# Nanobody mutations against a bacterial type 11 methyltransferase

This site on a bacterial type 11 methyltransferase poses a mixed chemical problem: its strands and loops set nonpolar side chains beside charged ones and exposed backbone groups. A binder has to cover the former without leaving the polar groups stranded.

Target sequence: MPHRCPWYLGYVLINPLRKLLQHPAKLLTPHVRPGFRVLEPGPGMGYFTLELARLVGPTGKVHVVDIEPRMLSALGRRAESKGLEKRIDMRLGRETSLGVGDLPGEIDFVLAFAVVHELGDAANFFREAAAAMKSGATLLLAEPAGHVSEALFAEECAAAKIAGLVAVDRPDIWRSHAAVFAKP

Starting nanobody: QVQLVESGGGLVQAGGSLRLSCAASGRTDGNYLTGWFRQAPGKEREFVAVVSPNGGFTDYAHSVKGRFTISRDNAKNTVYLQMNSLKPEDTAVYYCAVIVLIFIPMAYFYWGQGTQVTVSS

Predicted structure:
Amino acid sequence: MPHRCPWYLGYVLINPLRKLLQHPAKLLTPHVRPGFRVLEPGPGMGYFTLELARLVGPTGKVHVVDIEPRMLSALGRRAESKGLEKRIDMRLGRETSLGVGDLPGEIDFVLAFAVVHELGDAANFFREAAAAMKSGATLLLAEPAGHVSEALFAEECAAAKIAGLVAVDRPDIWRSHAAVFAKP
Amino acid sequence: QVQLVESGGGLVQAGGSLRLSCAASGRTDGNYLTGWFRQAPGKEREFVAVVSPNGGFTDYAHSVKGRFTISRDNAKNTVYLQMNSLKPEDTAVYYCAVIVLIFIPMAYFYWGQGTQVTVSS
Repeated sequence: MPHRCPWYLGYVLINPLRKLLQHPAKLLTPHVRPGFRVLEPGPGMGYFTLELARLVGPTGKVHVVDIEPRMLSALGRRAESKGLEKRIDMRLGRETSLGVGDLPGEIDFVLAFAVVHELGDAANFFREAAAAMKSGATLLLAEPAGHVSEALFAEECAAAKIAGLVAVDRPDIWRSHAAVFAKP
Repeated sequence: QVQLVESGGGLVQAGGSLRLSCAASGRTDGNYLTGWFRQAPGKEREFVAVVSPNGGFTDYAHSVKGRFTISRDNAKNTVYLQMNSLKPEDTAVYYCAVIVLIFIPMAYFYWGQGTQVTVSS
């Protein structure tokens, strides 16, 4: 099931969430510390990716996964122009897998921003993400409220809970449904 | 450190009710969540319910929503789980947990020793 390429998700949804994308540090600073290993599926244009790379610092890492190789190439060029490429591990994913099976228990934070509703198998996404997360790590799930209904968001949250994650907060994020999960 | 003591478990008939209590000691900063998890024999520990210190945030597992209610009494530093309409599949050891968010952005989980709930058909 193809079918919701992260690149067009970025373009389609960017306008309602533009305020967040213009100030990515404000969204991310509560969740990220220097030295963190971060997972960001579906980085799109890399608005959050570059800020995550700055926040984790030279000893941290941002693992990004996209199914579109040209999106990863463009992100790599932007990262290089900012001197951040060494902090970013770009991975080509599959429709059925994040491709992070080599990172069990290694991730400190997962950013799932405007991505889960595009996946054909949210349950598998949360299973793989949870397996990669350290005990005590957190995941921010956020979806654009004008595009993703409360009912669909609740289904995504249920999938996260089935994967063993615990909802610990419902942050107020502009024009979004959002939840923070922690891994026991 | 946080110390958690669960009580209120026991044997109950299907359709019945139980109220679990979790008394916490050693916690003073108030920046935490308290919740309940359960573990049936041969299964992974699973989330049941969670509540914030002011009661403003709660969440429930889908399997218990509408039947279980979490609440807290801050004067007694105690969290309760009211379990109604109990089913045999609710049989498990129930664990109280405190989820501490002091070291943002990390969450730390502290666990009680558990209390057995057995629901007979």

All structures and mutation effects were computed by structure prediction, not measured. Numbering is sequential along each chain, and the baseline is the best design at each point.

## Tryptophan in place of Leu33

Binder Leu33, in CDR1, rested against target Val168. The predicted verdict on tryptophan was a large loss. No reliable pose emerged, perhaps because the indole was too bulky for the space.

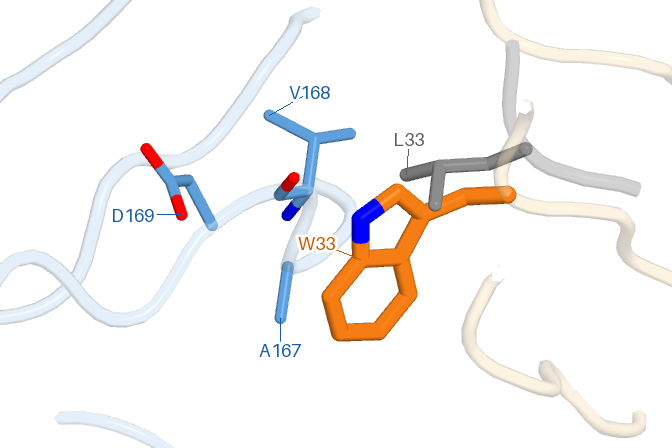
Tryptophan (orange) in place of binder Leu33 (gray), with target Ala167, Val168 and Asp169 (blue). Here and below, any dashes link polar atoms that lie close in one sampled model; the text follows the consensus of the predictions, so the two can differ.

## Leucine in place of Pro105

Binder Pro105, in CDR3, touched target His31, Arg33 and Phe36. For predicted binding, leucine was strongly unfavorable. The complex could not be modelled confidently; a longer side chain may have crowded the target loop.

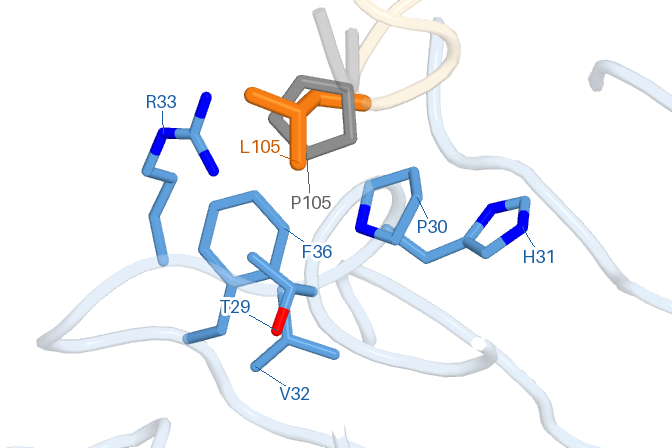
Leucine in place of binder Pro105, with target His31, Arg33 and Phe36.

## Leucine in place of Ala107

Binder Ala107, in CDR3, shared a backbone-to-backbone hydrogen bond with target Gly136. With leucine, the modelled grip loosened sharply. Placement became uncertain, suggesting that such close backbones left little room for a large side chain.

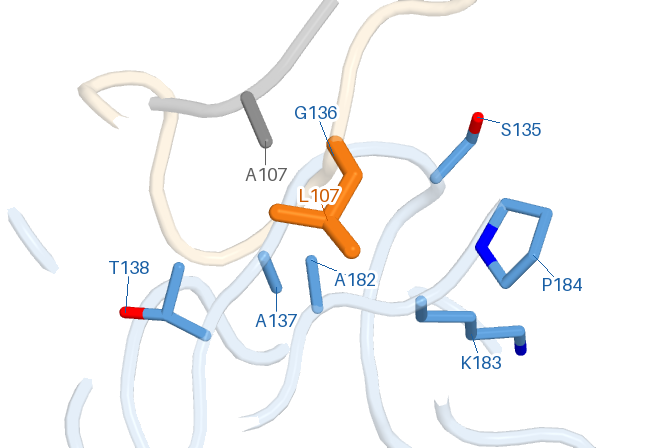
Leucine in place of binder Ala107, overlaid on the baseline pose, with target Gly136 and Thr138.

## Methionine in place of Phe57

Binder Phe57, in CDR2, lay along target Ala167 through Arg170. Once methionine was introduced, the predicted interaction weakened greatly. There was no dependable pose; a flexible chain probably could not replace the flat ring.

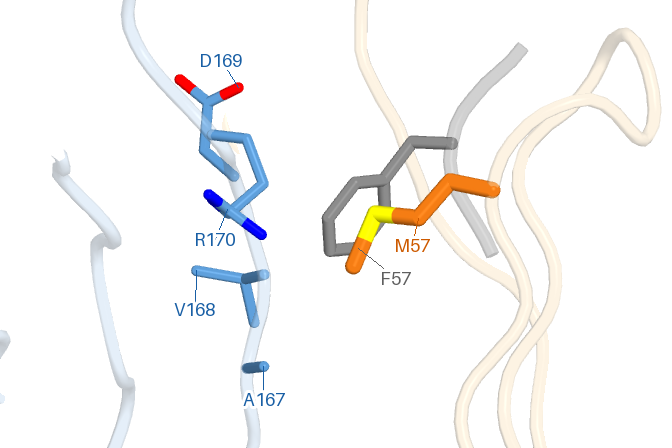
Methionine in place of binder Phe57, with target Ala167 through Arg170.

## Glutamate in place of Phe103

Binder Phe103, in CDR3, had no consistent target contact. Glutamate was computed to be highly favorable and entered the baseline. It formed a backbone hydrogen bond with target Arg33. Trading an unused aromatic ring for negative charge near arginine may also have helped, since one bond hardly explains so large a gain.

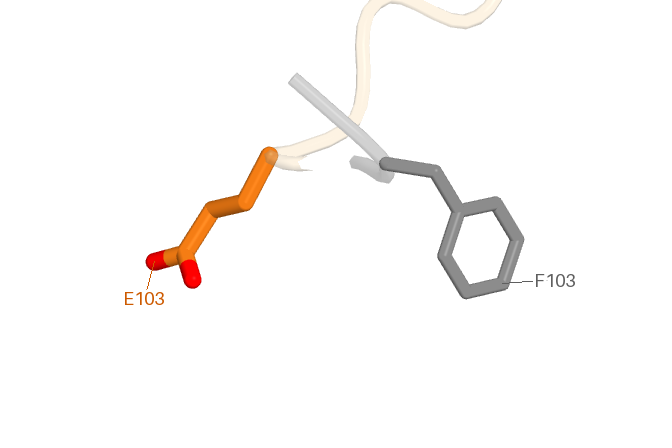
Glutamate in place of binder Phe103, with the old binder overlaid on the new pose and no target residue close enough to draw.

## Leucine in place of Phe109

Binder Phe109, in CDR3, covered target Ala182, Lys183 and Pro184. With leucine, the nanobody was expected to bind far less avidly. It found no convincing pose, possibly because leucine could not span that patch.

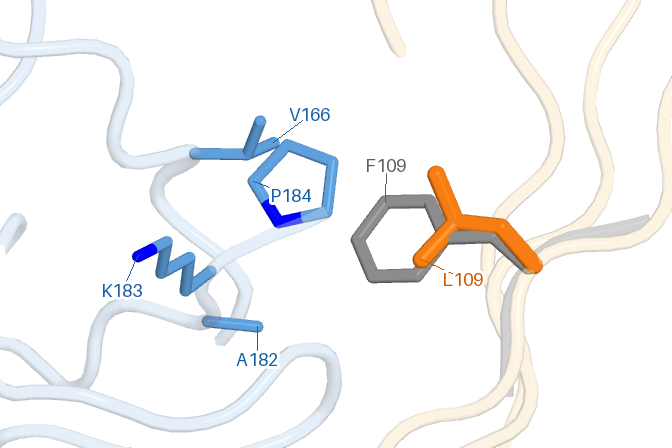
Leucine in place of binder Phe109, with target Ala182, Lys183 and Pro184.

## Phenylalanine in place of Leu101, leucine in place of Phe109

In the binder's CDR3, Leu101 touched target Val168, and Phe109 met target Ala182 through Pro184. The computed verdict was a large loss, with no trustworthy pose. Leu109 had already done badly alone, so the effect of Phe101 remained unknown.

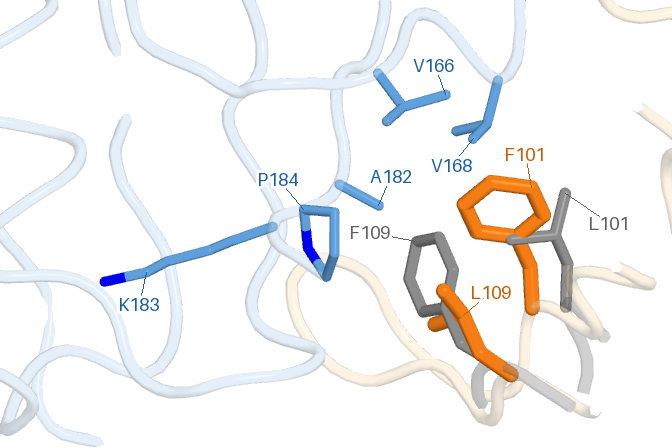
Phenylalanine in place of binder Leu101 and leucine in place of Phe109, overlaid on the baseline pose, with target Val168 and Pro184.

## Leucine in place of Ile102, proline in place of Ile104

In the binder's CDR3, Ile102 had no steady partner and Ile104 grazed target Arg33. The predicted effect on binding was favorable, and both mutations were kept. Pro104 settled against that arginine, Leu102 stayed free, and binder Pro105 lost contact with target Arg33 and Phe36. Proline may have stiffened the loop usefully, but neither mutation was isolated.

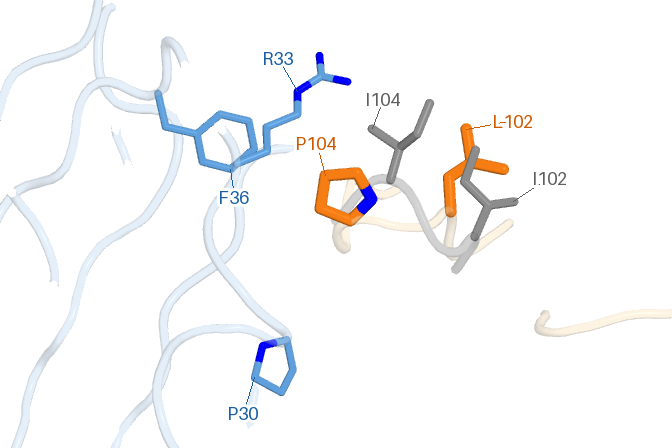
Leucine in place of binder Ile102 and proline in place of Ile104, with target Pro30, Arg33 and Phe36.

## Proline in place of both Leu33 and Leu101

Both binder leucines leaned on target Val168. With two prolines, the modelled grip loosened greatly and the pose was unresolved. Lost nonpolar contact or backbone distortion at either position could have been responsible.

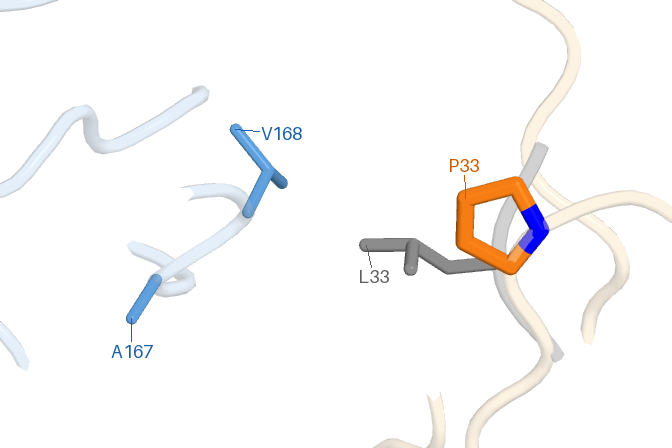
Proline in place of binder Leu33, overlaid on the baseline pose, with target Ala167 and Val168.

## Serine in place of Asp59

Binder Asp59, in CDR2, formed a salt bridge with target Lys161 and touched target Ala167. Once serine was introduced, the predicted interaction weakened sharply. No reliable pose remained, probably because a short, neutral side chain could not replace the charge pair.

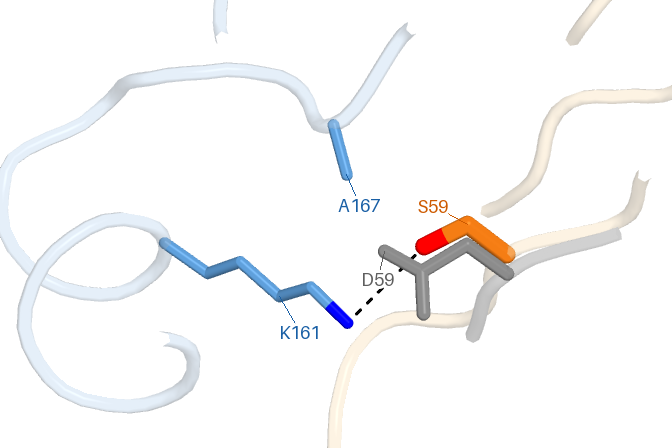
Serine in place of binder Asp59, with target Lys161 and Ala167.

## Proline in place of Leu33, tyrosine in place of Leu101

These binder leucines shared target Val168 as a partner. The mutations were computed to be very unfavorable and left the placement uncertain. Proline may have disturbed CDR1, though tyrosine's bulk could also have contributed.

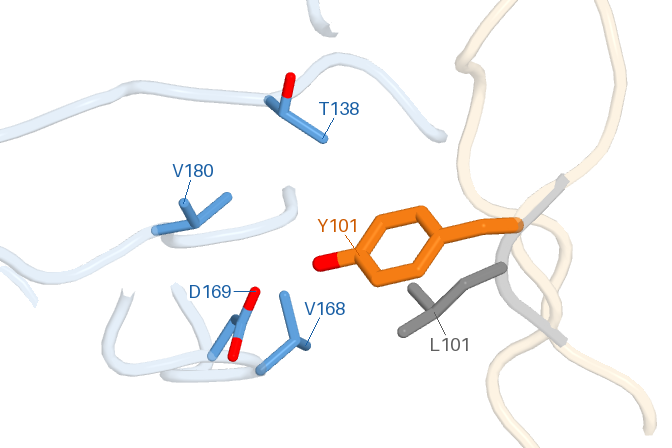
Tyrosine in place of binder Leu101, with target Thr138, Val168, Asp169 and Val180.

## Threonine in place of Leu33

Binder Leu33 gave target Val168 a nonpolar partner. With threonine, the design was expected to bind much less avidly. Thr33 only brushed the valine; binder Ile99 gained contact with it, while binder Phe57 lost target Asp169. Threonine was probably too short and polar.

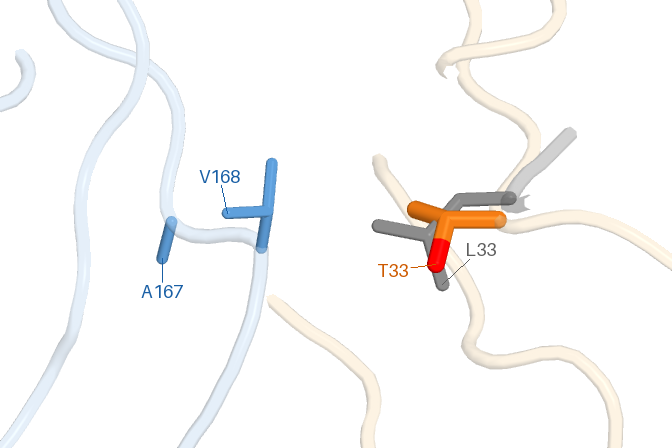
Threonine in place of binder Leu33, with target Ala167 and Val168.

## Alanine in place of Leu101, arginine in place of Pro104

Binder Leu101 contacted target Val168, and binder Pro104 contacted target Arg33. The predicted verdict was roughly neutral, so the baseline stood. Ala101 still reached the valine, while Arg104 skimmed target Pro30. Among other shifts, binder Leu102 met target Asp169 and binder Pro105 regained target Arg33 and Phe36, possibly offsetting lost contacts.

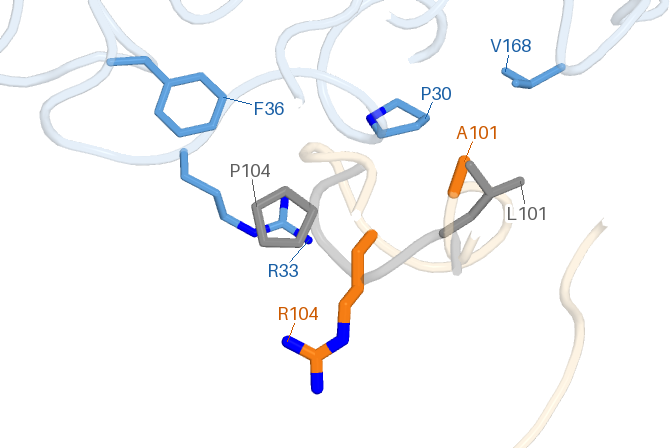
Alanine in place of binder Leu101 and arginine in place of Pro104, with target Pro30, Arg33 and Val168.

## Glycine in place of both Pro105 and Met106

In the binder's CDR3, Pro105 sat against target Pro30 and His31, while Met106 lightly touched target Arg33 and Gly136. The call on predicted binding was favorable, and both glycines joined the baseline. Gly105 made backbone hydrogen bonds with target Pro30 and Arg33, and Gly106 grazed target Gly136 and Thr138. Binder Pro104 gained contact with target Pro30 and Val32. Together, the glycines may have let the backbone approach more closely; unlike proline, glycine also has an amide hydrogen to donate.

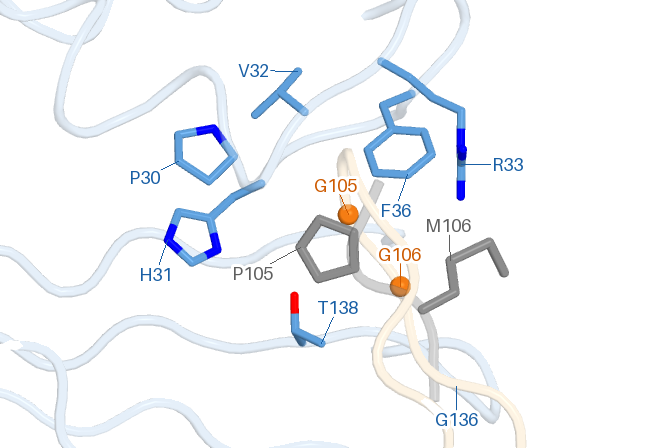
Glycine in place of binder Pro105 and Met106, with target Pro30, Arg33, Gly136 and Thr138.

## Tryptophan in place of Asp59

Binder Asp59 paired with the charge of target Lys161. With tryptophan, the modelled grip loosened greatly. The ring touched target Cys157, Lys161 and Ala167, but the pose shifted and binder Pro104 lost target Pro30. Extra surface apparently could not repay the lost salt bridge.

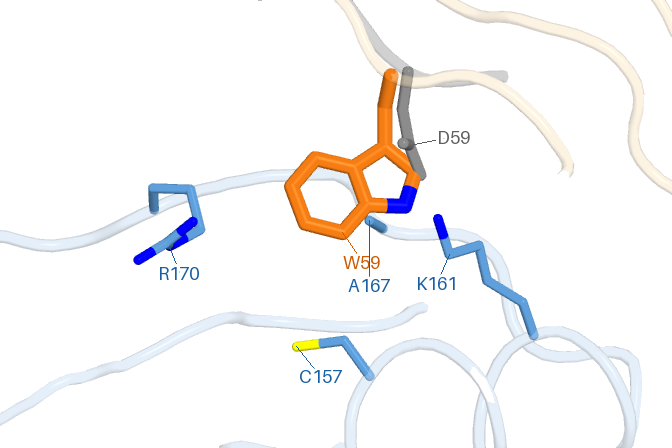
Tryptophan in place of binder Asp59, with target Cys157, Lys161 and Ala167.

## Leucine in place of Asp59

The carboxylate of binder Asp59 engaged target Lys161. Once leucine was introduced, the computed interaction weakened severely, without a settled pose. Leucine branches like aspartate, which pointed to charge mattering more than shape.

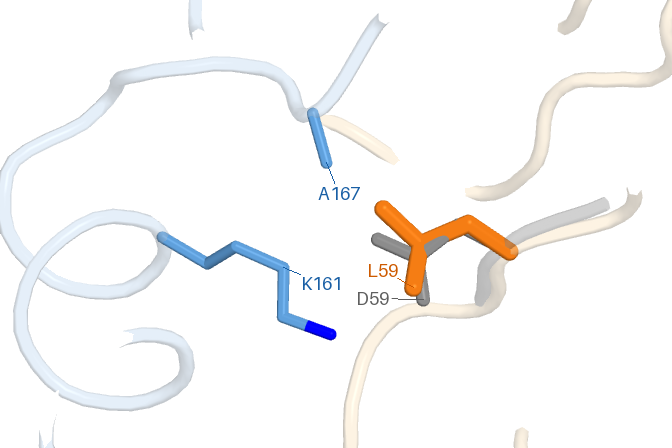
Leucine in place of binder Asp59, overlaid on the baseline pose, with target Lys161 and Ala167.

## Glutamine in place of Asp59, leucine in place of Phe109

Binder Asp59 bridged to target Lys161, and binder Phe109 covered target Ala182 through Pro184. The combination was predicted to be strongly unfavorable and gave no credible pose. Losing the charge and the ring may both have hurt, but glutamine was never tried alone.

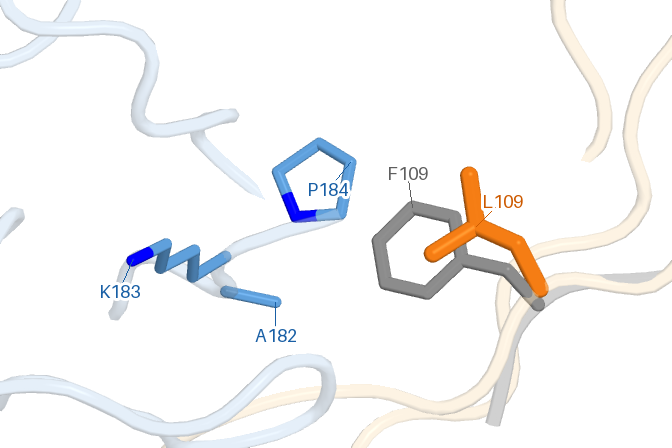
Leucine in place of binder Phe109, overlaid on the baseline pose, with target Ala182, Lys183 and Pro184.

## Tyrosine in place of Ile99, arginine in place of Leu101

Binder Ile99 and Leu101, in CDR3, both met target Val168. With these mutations, the nanobody was expected to bind far less avidly. Tyr99 touched target Val168 and Ala182, but Arg101 left the valine and barely reached target Pro30. Binder Phe57 lost target Asp169, binder Pro104 lost target Pro30, and binder Tyr60 lost its hydrogen bond to target Lys161. The larger pair may have unseated the interface.

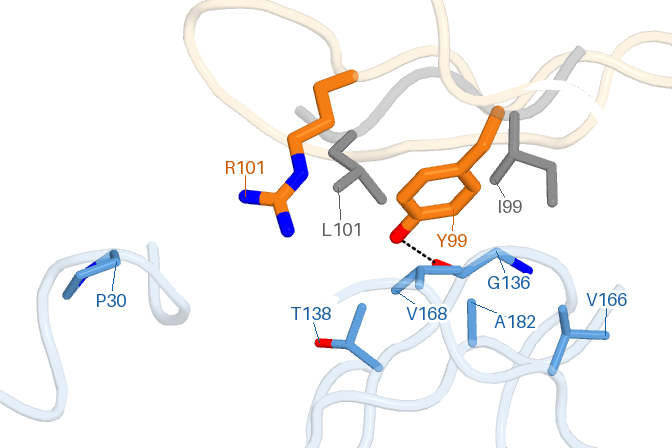
Tyrosine in place of binder Ile99 and arginine in place of Leu101, with target Pro30, Val168 and Ala182.

## The resulting design

The best design carried Leu102, Glu103, Pro104, Gly105 and Gly106, all in CDR3. Its modelled interface was confident, and its predicted binding was far better than the starting nanobody's.

Final sequence: QVQLVESGGGLVQAGGSLRLSCAASGRTDGNYLTGWFRQAPGKEREFVAVVSPNGGFTDYAHSVKGRFTISRDNAKNTVYLQMNSLKPEDTAVYYCAVIVLLEPGGAYFYWGQGTQVTVSS

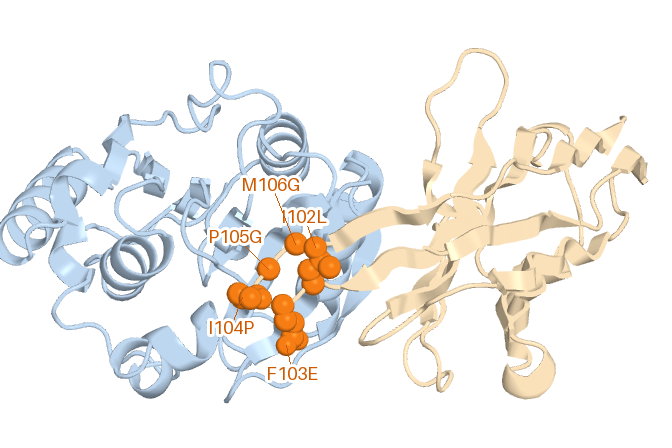
The final complex, with the target pale blue, the binder pale orange and mutated side chains as orange spheres.

## What this target wants

The predictions favored nonpolar cover for the target's strand: medium aliphatic side chains around Val168 (binder Leu33, Ile99 and Leu101) and framework rings on Val166 (binder Phe37 and Phe47, never varied). They favored aromatic binder Phe57 along target Ala167 through Arg170, and binder Phe109 over target Ala182 through Pro184. Target Lys161 was best served by the negative charge of binder Asp59.

Near target Pro30, Arg33 and Gly136, the models preferred a compact CDR3 making backbone hydrogen bonds, with Pro104 followed by small residues at 105 to 107. Glutamate was preferred over phenylalanine at binder position 103, although its hydrogen bond was absent from the final interface. The predictions argued against removing the binder's charge at 59, replacing its rings at 57 or 109, resizing Leu33, or adding bulk at 105 or 107.